The target was a head vertex assembly chaperone from an unclassified Caudoviricetes phage, or possibly one domain of it.

Target sequence: MNLETFEETIHDQLTRLGGEVVSTVKPETRGYTVKLSVDSDMYDVTKFYTESDVATYSPQLVRAQVTNLYKALCQKVLDRNVGEGVLCLM

The site combined helical residues, including R16, L17 and L78, with loop residues G18, E20 and D39 and the C-terminal stretch from V82 to M90. The binder was a nanobody, numbered here sequentially along its chain.

Starting sequence: QVQLQESGGGLVQAGGSLRLSCAASGTISRILIAGWYRQAPGKEREFVATINSRGRTAYADSVKGRFTISRDNAKNTVYLQMNSLKPEDTAVYYCAVRVSSYDLDAYWGQGTQVTVSS

Structure prediction before any mutation:
């Protein structure tokens, strides 16, 4: 997919998952770092995507990867501070 | 074991209001995180609202200002007050709770139908 569709896919999936999670897609030398964060970046998770990954991955695959990152972020919040985040039930 | 029972769904005209309830029973010391999700026909399940054990809330943009999540810890019950209902709010509404930080998954209710007619 193109970069615009990739960013929209990530944003749409986080909207469906909920919890006030913010995403950023930061350009790097040969790809993009996707960061999911909550509580003004107090908790975050990241995944690197190459330019080839973005170009070749389906929206369905990216949605699954975002869901896994979201669950990891949720677990960090729960491990560190039970009940402060309004994160995921998914 | 935790069981969730949703109630309060039904048919309502656009602009109307409904209040959903989700009563949790079974082996529960407390609800850490609770929320509501909804699924319209032919669509994926989507987030509506969550509330944590300290009362902090989050809402989907589509429902902000119209829906209010609340909880009654003494009754282990979670509520969703839905005002200014629109036909696009038509869906099956599911409640979910997380009762331990060690659980991999939340407990889910069976869903209650909300239908908003124009």
């Amino acid at each position: 997919m193109n970069l615009e569709t990739f960013e929209e896919t990530i944003h749409d999936q986080l909207t469906r998952l909920g919890g006030e999670v913010v995403s950023t897609v930061k350009p790097e030398t040969r790809g993009y770092t996707v960061k999911l964060s909550v509580d003004s970046d107090m908790y975050d998770v990241t995944k690197f995507y190459t330019e080839s990954d973005v170009a070749t991955y389906s929206p369905q695959l990216v949605r699954a990867q975002v869901t896994n990152l979201y669950k990891a972020l949720c677990q960090k919040v729960l491990d560190r501070n039970v009940g402060e985040g309004v994160l995921c039930l998914m | 074991q935790v069981q969730l029972q949703e109630s309060g769904g039904g048919l309502v005209q656009a602009g109307g209001s409904l209040r959903l309830s989700c009563a949790a029973s079974g082996t529960i010391s407390r609800i850490l995180i609770a929320g509501w999700y909804r699924q319209a026909p032919g669509k994926e399940r989507e987030f509506v609202a969550t509330i944590n054990s300290r009362g902090r809330t989050a809402y989907a943009d589509s429902v902000k200002g119209r829906f209010t999540i609340s909880r009654d810890n003494a009754k282990n019950t979670v509520y969703l007050q839905m005002n200014s209902l629109k036909p696009e709010d038509t869906a099956v509404y599911y409640c979910a709770v997380r009762v331990s930080s060690y659980d991999l998954d939340a407990y889910w209710g069976q869903g209650t139908q909300v239908t908003v007619s124009s």

All structures and binding effects described here were inferred by computation, not observed in experiments. Each candidate was made from, and compared with, the best design so far, called the template. Substitutions are always in the binder.

Initially, binder I33, Y37, A96, A106 and W108 gathered around target L89. Framework residues E44 and F47 engaged target R16, while CDR2 faced the acidic target residues E20, D39 and E84.

## Candidate 1: N52T

N52T, in CDR2, scored below the template. The asparagine had hydrogen-bonded to the backbone of target G83 and E84, and with threonine the complex could not be modelled confidently. The shorter, branched side chain probably could not reach the same backbone groups.

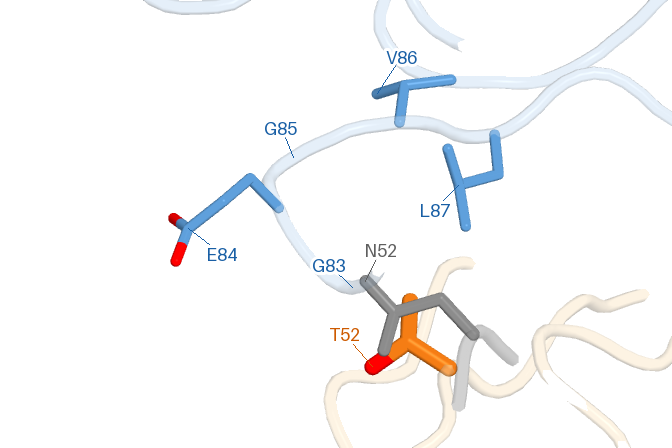
N52T beside target G83 to L87, with the old side chain gray, the new one orange and target residues blue, as in all close-ups. The close-ups each come from a single predicted structure, whose polar contacts are dashed; the text counts only contacts that most of the models share.

## Candidate 2: T57V and R98I

Together, T57V in CDR2 and R98I in CDR3 were predicted to impair binding. T57 had only grazed target E20, whereas R98 had packed against target L78. No reliable arrangement of the chains emerged, and the two effects could not be separated.

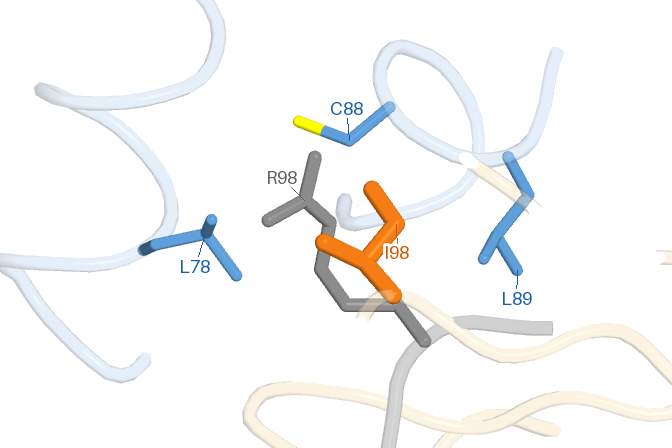
R98I with target L78, C88 and L89.

## Candidate 3: R54T

The CDR2 substitution R54T scored above the template. Threonine still packed against target E84 but gave up arginine's salt bridge to it. Meanwhile, binder R56 gained packing on target L87, and binder R98 packed on target L89 and hydrogen-bonded to its backbone. The smaller residue may have let the nanobody settle closer to the C-terminal stretch. R54T was carried forward.

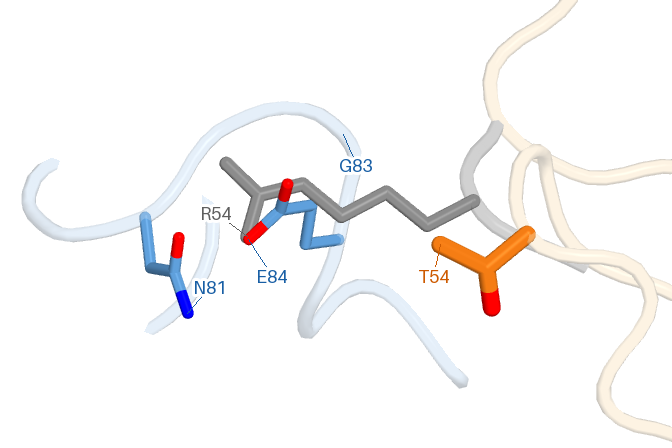
R54T with target N81, G83 and E84.

## Candidate 4: R56M

R56M, also in CDR2, was predicted to impair binding severely. Arginine had formed a salt bridge with target E20 and packed on L87. Methionine offers a long chain but no charge, which may explain why its placement remained uncertain.

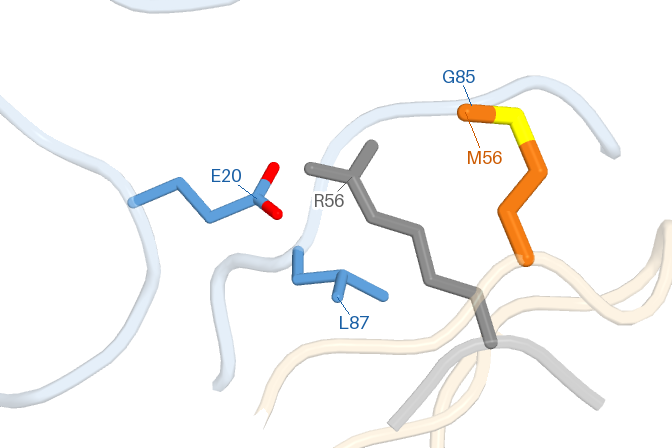
R56M with target E20, G85 and L87.

## Candidate 5: A106M

With A106M in CDR3, the design scored far below the template. Alanine had made only marginal contact with target L89, and the variant gave no dependable model. Methionine may have crowded a space already shared by several binder side chains.

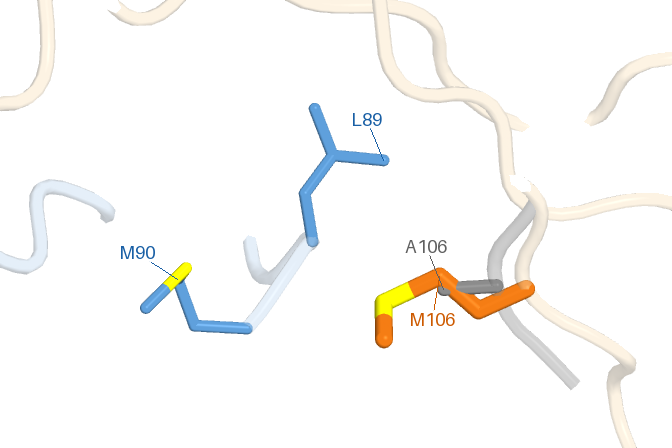
A106M, overlaid on the template's pose, with target L89 and M90.

## Candidate 6: R56F

R56F scored far below the template. An aromatic ring might in principle pack on target L87, but it could not replace the salt bridge to E20. The binding mode was left unresolved.

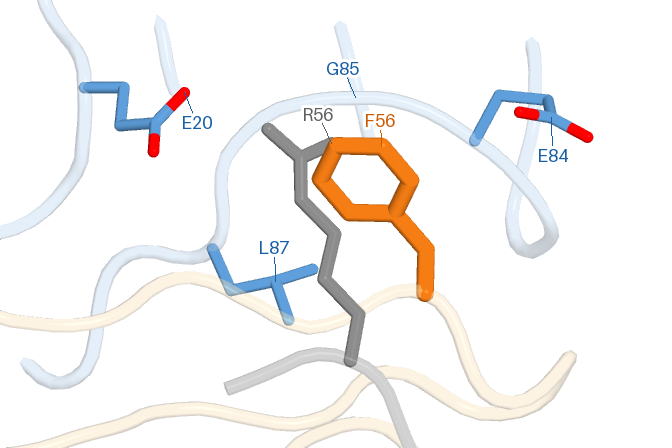
R56F with target E20, E84, G85 and L87.

## Candidate 7: R56S

R56S was predicted to impair binding sharply, and no trustworthy complex was obtained. Serine is polar, but lacks both the charge that paired with target E20 and the length that reached L87. Polarity alone appeared insufficient.

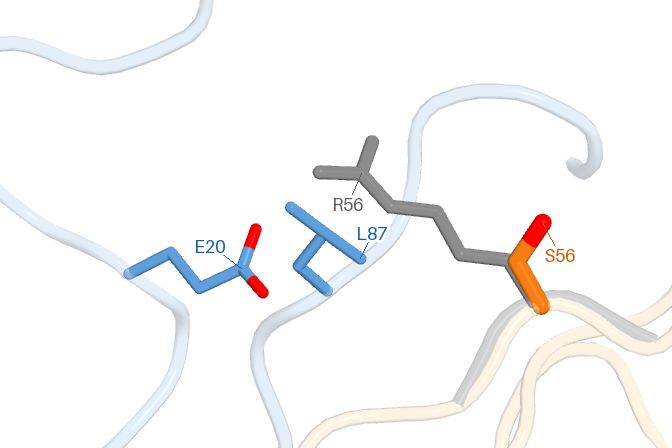
R56S, overlaid on the template's pose, with target E20 and L87.

## Candidate 8: S53D

S53D, in CDR2, scored about level with the template and was not retained. Serine had hydrogen-bonded to the backbone of target G83, while aspartate made no consistent target contact. That bond therefore seemed dispensable.

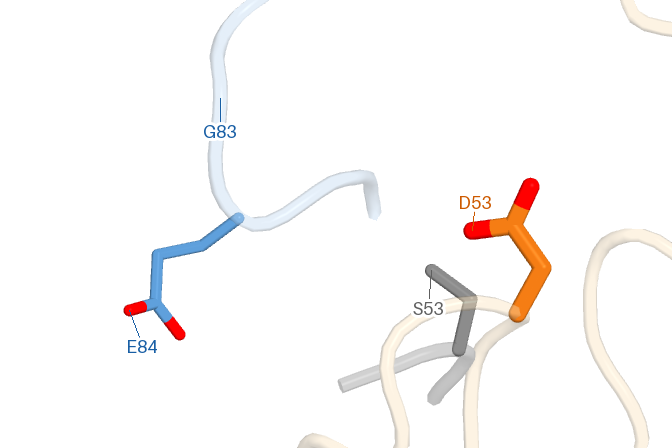
S53D with target G83 and E84.

## Candidate 9: I33V and A58S

Combining I33V in CDR1 with A58S in CDR2 was predicted to improve binding greatly. Valine, one carbon smaller, kept isoleucine's packing on target V86, L87 and L89. Serine preserved alanine's contact with target E20 and added a hydrogen bond, as suits a hydroxyl beside a carboxylate. Binder L104 also gained packing on target L78. Neither substitution was tested alone, so the credit was shared, and both entered the template.

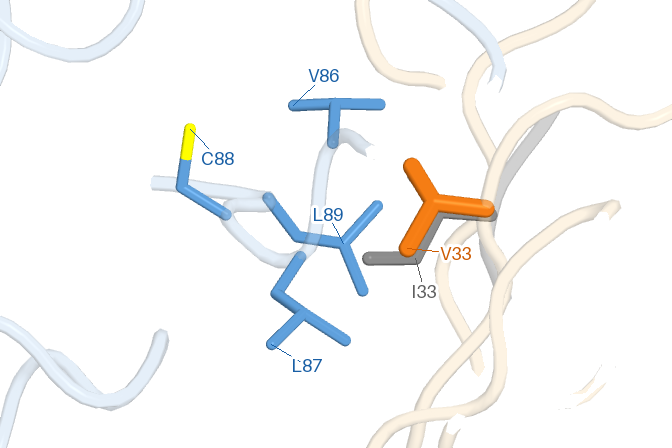
I33V with target V86 to L89.

## Candidate 10: G35V

G35V, at the end of CDR1, scored far below the template. Glycine had lain just within reach of target L89, and the valine variant could not be placed with confidence. The absence of a side chain here probably left room for the target's leucine.

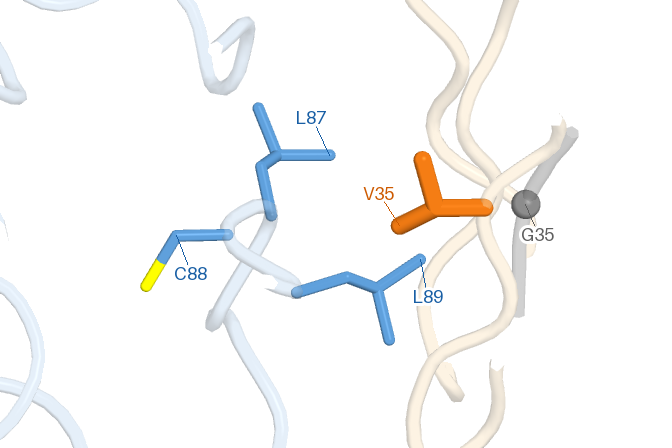
G35V, overlaid on the template's pose, with target L87, C88 and L89.

## Candidate 11: T50I and L104W

The pair T50I (CDR2) and L104W (CDR3) was predicted to impair binding substantially. Threonine had packed on target L89, and isoleucine extended this to L87 and C88. Tryptophan lay against target Q75 instead of leucine's partner, L78.

Binder S101 gained packing on L78, and R56 a hydrogen bond to the backbone of target G85. However, binder V33 lost target V86 and L87, and S58 lost its hydrogen bond to E20. The added bulk seemingly displaced useful contacts, although neither substitution could be singled out.

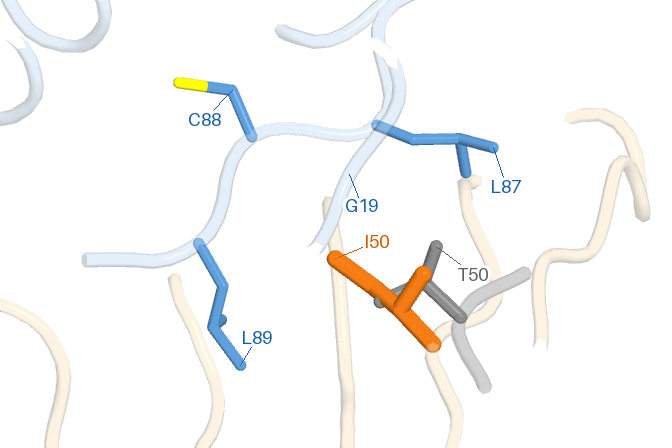
T50I with target G19, L87, C88 and L89.

## Candidate 12: N52F

N52F scored far below the template. By this stage, the asparagine hydrogen-bonded to the backbone of target G85 and V86 and packed on G85 and L87. Phenylalanine is bulkier and cannot make those bonds, a likely reason that no well-defined complex resulted.

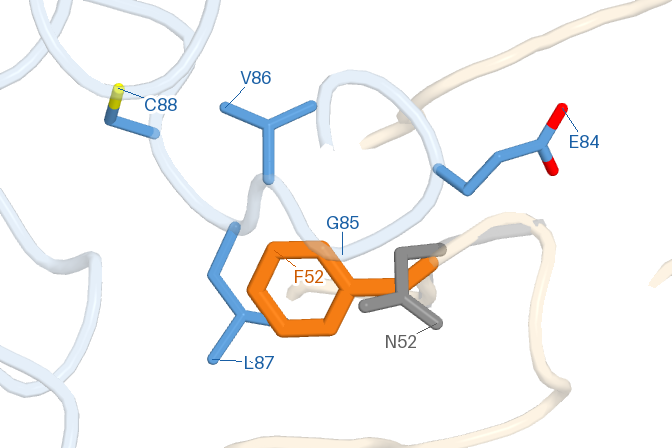
N52F, overlaid on the template's pose, with target E84 to C88.

## Candidate 13: V33A

A large drop below the template followed V33A. Valine had packed on target V86, L87 and L89, whereas alanine merely brushed L89. Binder R98 also lost its packing and backbone hydrogen bond with L89. New contacts from binder F47 to target L17 and from L104 to target Q75 did not compensate. Alanine was apparently too small for this hydrophobic patch.

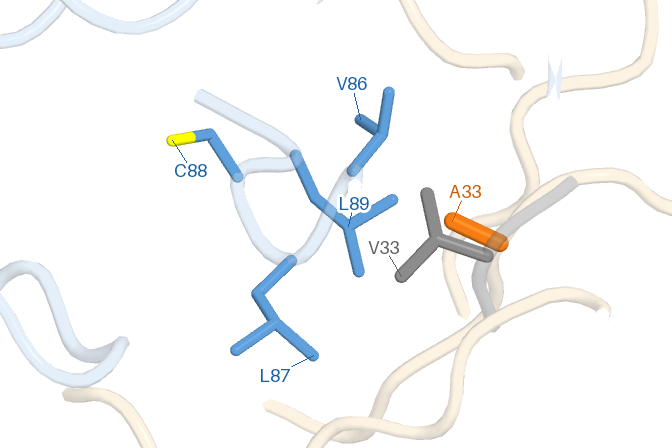
V33A with target V86 to L89.

## Candidate 14: T57I

T57I was predicted to improve binding and was carried forward. Both side chains made only glancing contact with target E20, and binder R98 lost its hydrogen bond to the backbone of target L89. The contacts did not explain the gain.

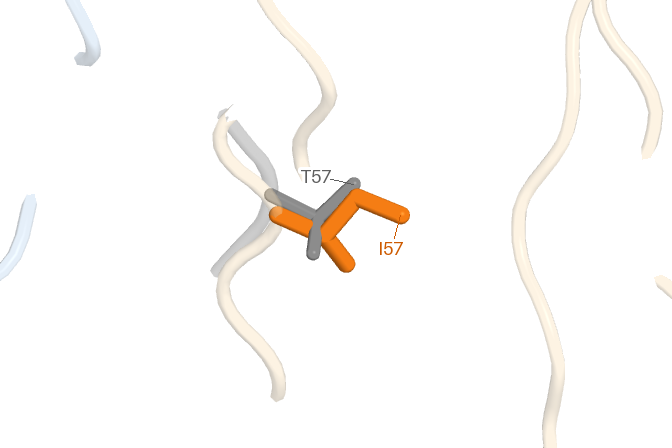
T57I, with no target residue near enough to be drawn.

## Candidate 15: N52W

N52W scored far below the template and yielded no credible model. Asparagine's bonds to the backbone of target G85 and V86, and its packing on L87, probably depended on a compact amide. Tryptophan can donate a hydrogen bond, but only from a large, rigid ring.

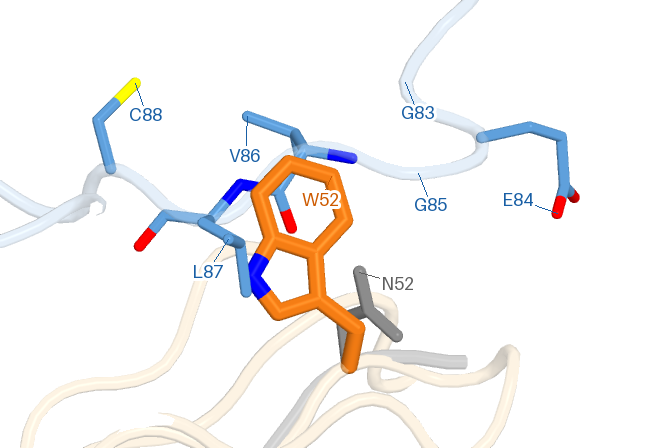
N52W, overlaid on the template's pose, with target G83 to C88.

## Candidate 16: N52R

N52R was predicted to impair binding markedly, with the complex again poorly defined. Arginine has several donors, yet is much longer than asparagine and has no side-chain acceptor. With threonine and both aromatics also disfavored, the target backbone at G85 and V86 seemed to require a particular geometry.

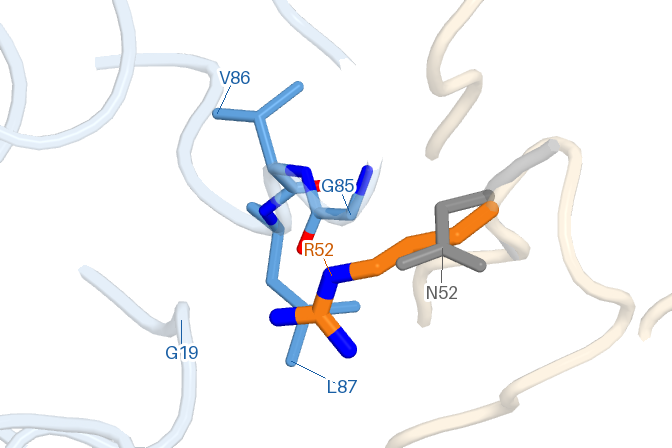
N52R, overlaid on the template's pose, with target G19, G85, V86 and L87.

## Candidate 17: S53P

The S53P variant scored far below the template. Serine now hydrogen-bonded to target E84, and with proline the docking became uncertain. Since aspartate had earlier been tolerated without a steady contact, the likelier cause was proline's restriction of the CDR2 backbone.

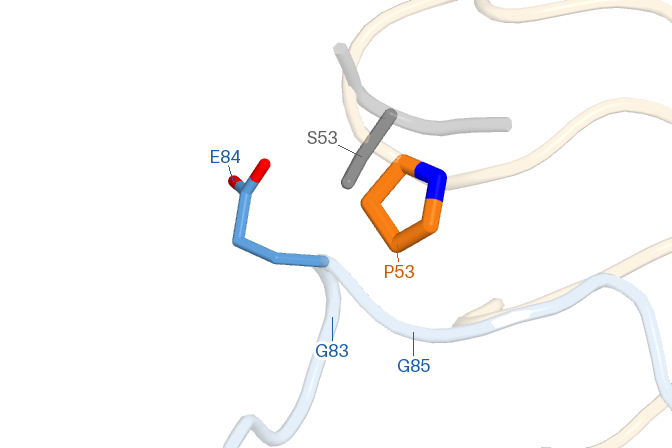
S53P with target G83, E84 and G85.

## Candidate 18: R56N

For R56N, binding was predicted to be strongly impaired. The template's arginine formed salt bridges with target E20 and D39 and packed on L87, while the asparagine variant had no dependable orientation. Four chemically different neutral replacements had now scored poorly, suggesting a need for a long, positive side chain.

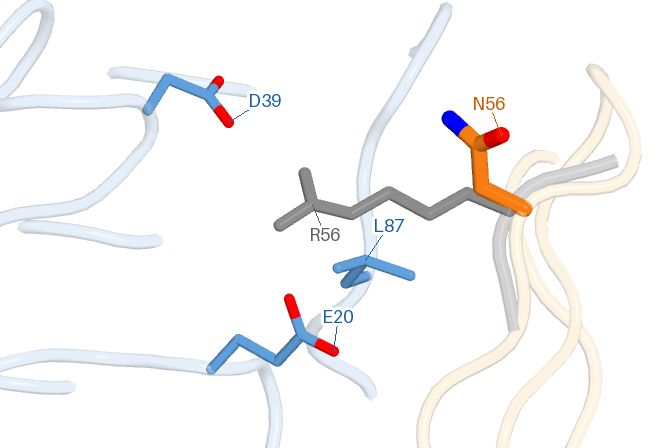
R56N, overlaid on the template's pose, with target E20, D39 and L87.

## Candidate 19: R98Y

R98Y, in CDR3, scored far below the template and gave an unreliable model. Arginine had packed on target L78 and L89 while hydrogen-bonding to the backbone of C88. Its flexible stem and polar tip plausibly served both roles in a way that rigid tyrosine could not.

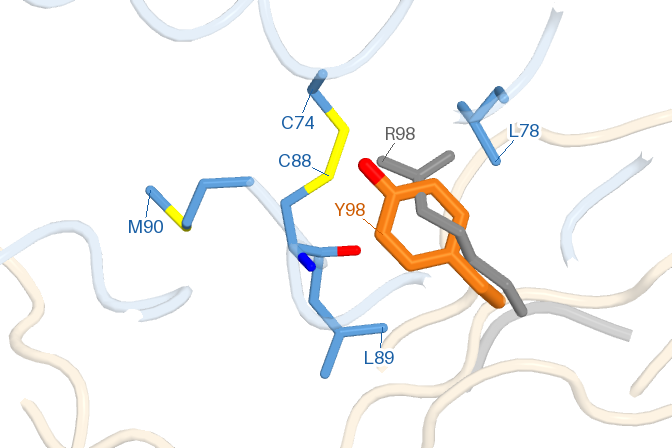
R98Y, overlaid on the template's pose, with target C74, L78, C88, L89 and M90.

## Final design and target preferences

The best design was candidate 14, carrying I33V, R54T, T57I and A58S. It scored far above the starting nanobody, and its interface was predicted with confidence.

Final sequence: QVQLQESGGGLVQAGGSLRLSCAASGTISRILVAGWYRQAPGKEREFVATINSTGRISYADSVKGRFTISRDNAKNTVYLQMNSLKPEDTAVYYCAVRVSSYDLDAYWGQGTQVTVSS

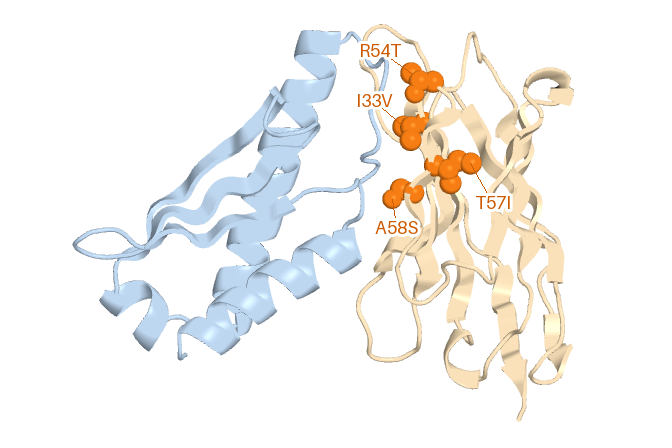
The final complex, with the target pale blue, the binder pale orange and side chains that differ from the start as orange spheres.

The predictions favored a close hydrophobic fit around target V86, L87, L89 and M90, supplied by binder V33, Y37, A96 and W108. Position 33 suited a mid-sized, branched side chain, while G35 and A106 were best left small. Binder R98 and L104 covered target L78, with the arginine also reaching the backbone of C88.

In CDR2, the predictions favored asparagine at 52 for the target backbone and arginine at 56 for target E20 and D39. Serine at 58 added a bond to E20, although its benefit was seen only alongside I33V. Threonine was preferred to arginine at 54, and isoleucine to threonine at 57. The framework contacts of E44 and F47 with target R16 persisted but were never varied.

The models argued against replacing N52, neutralizing R56, shrinking position 33 to alanine, introducing proline at 53 or tyrosine at 98, and adding bulk around target L89.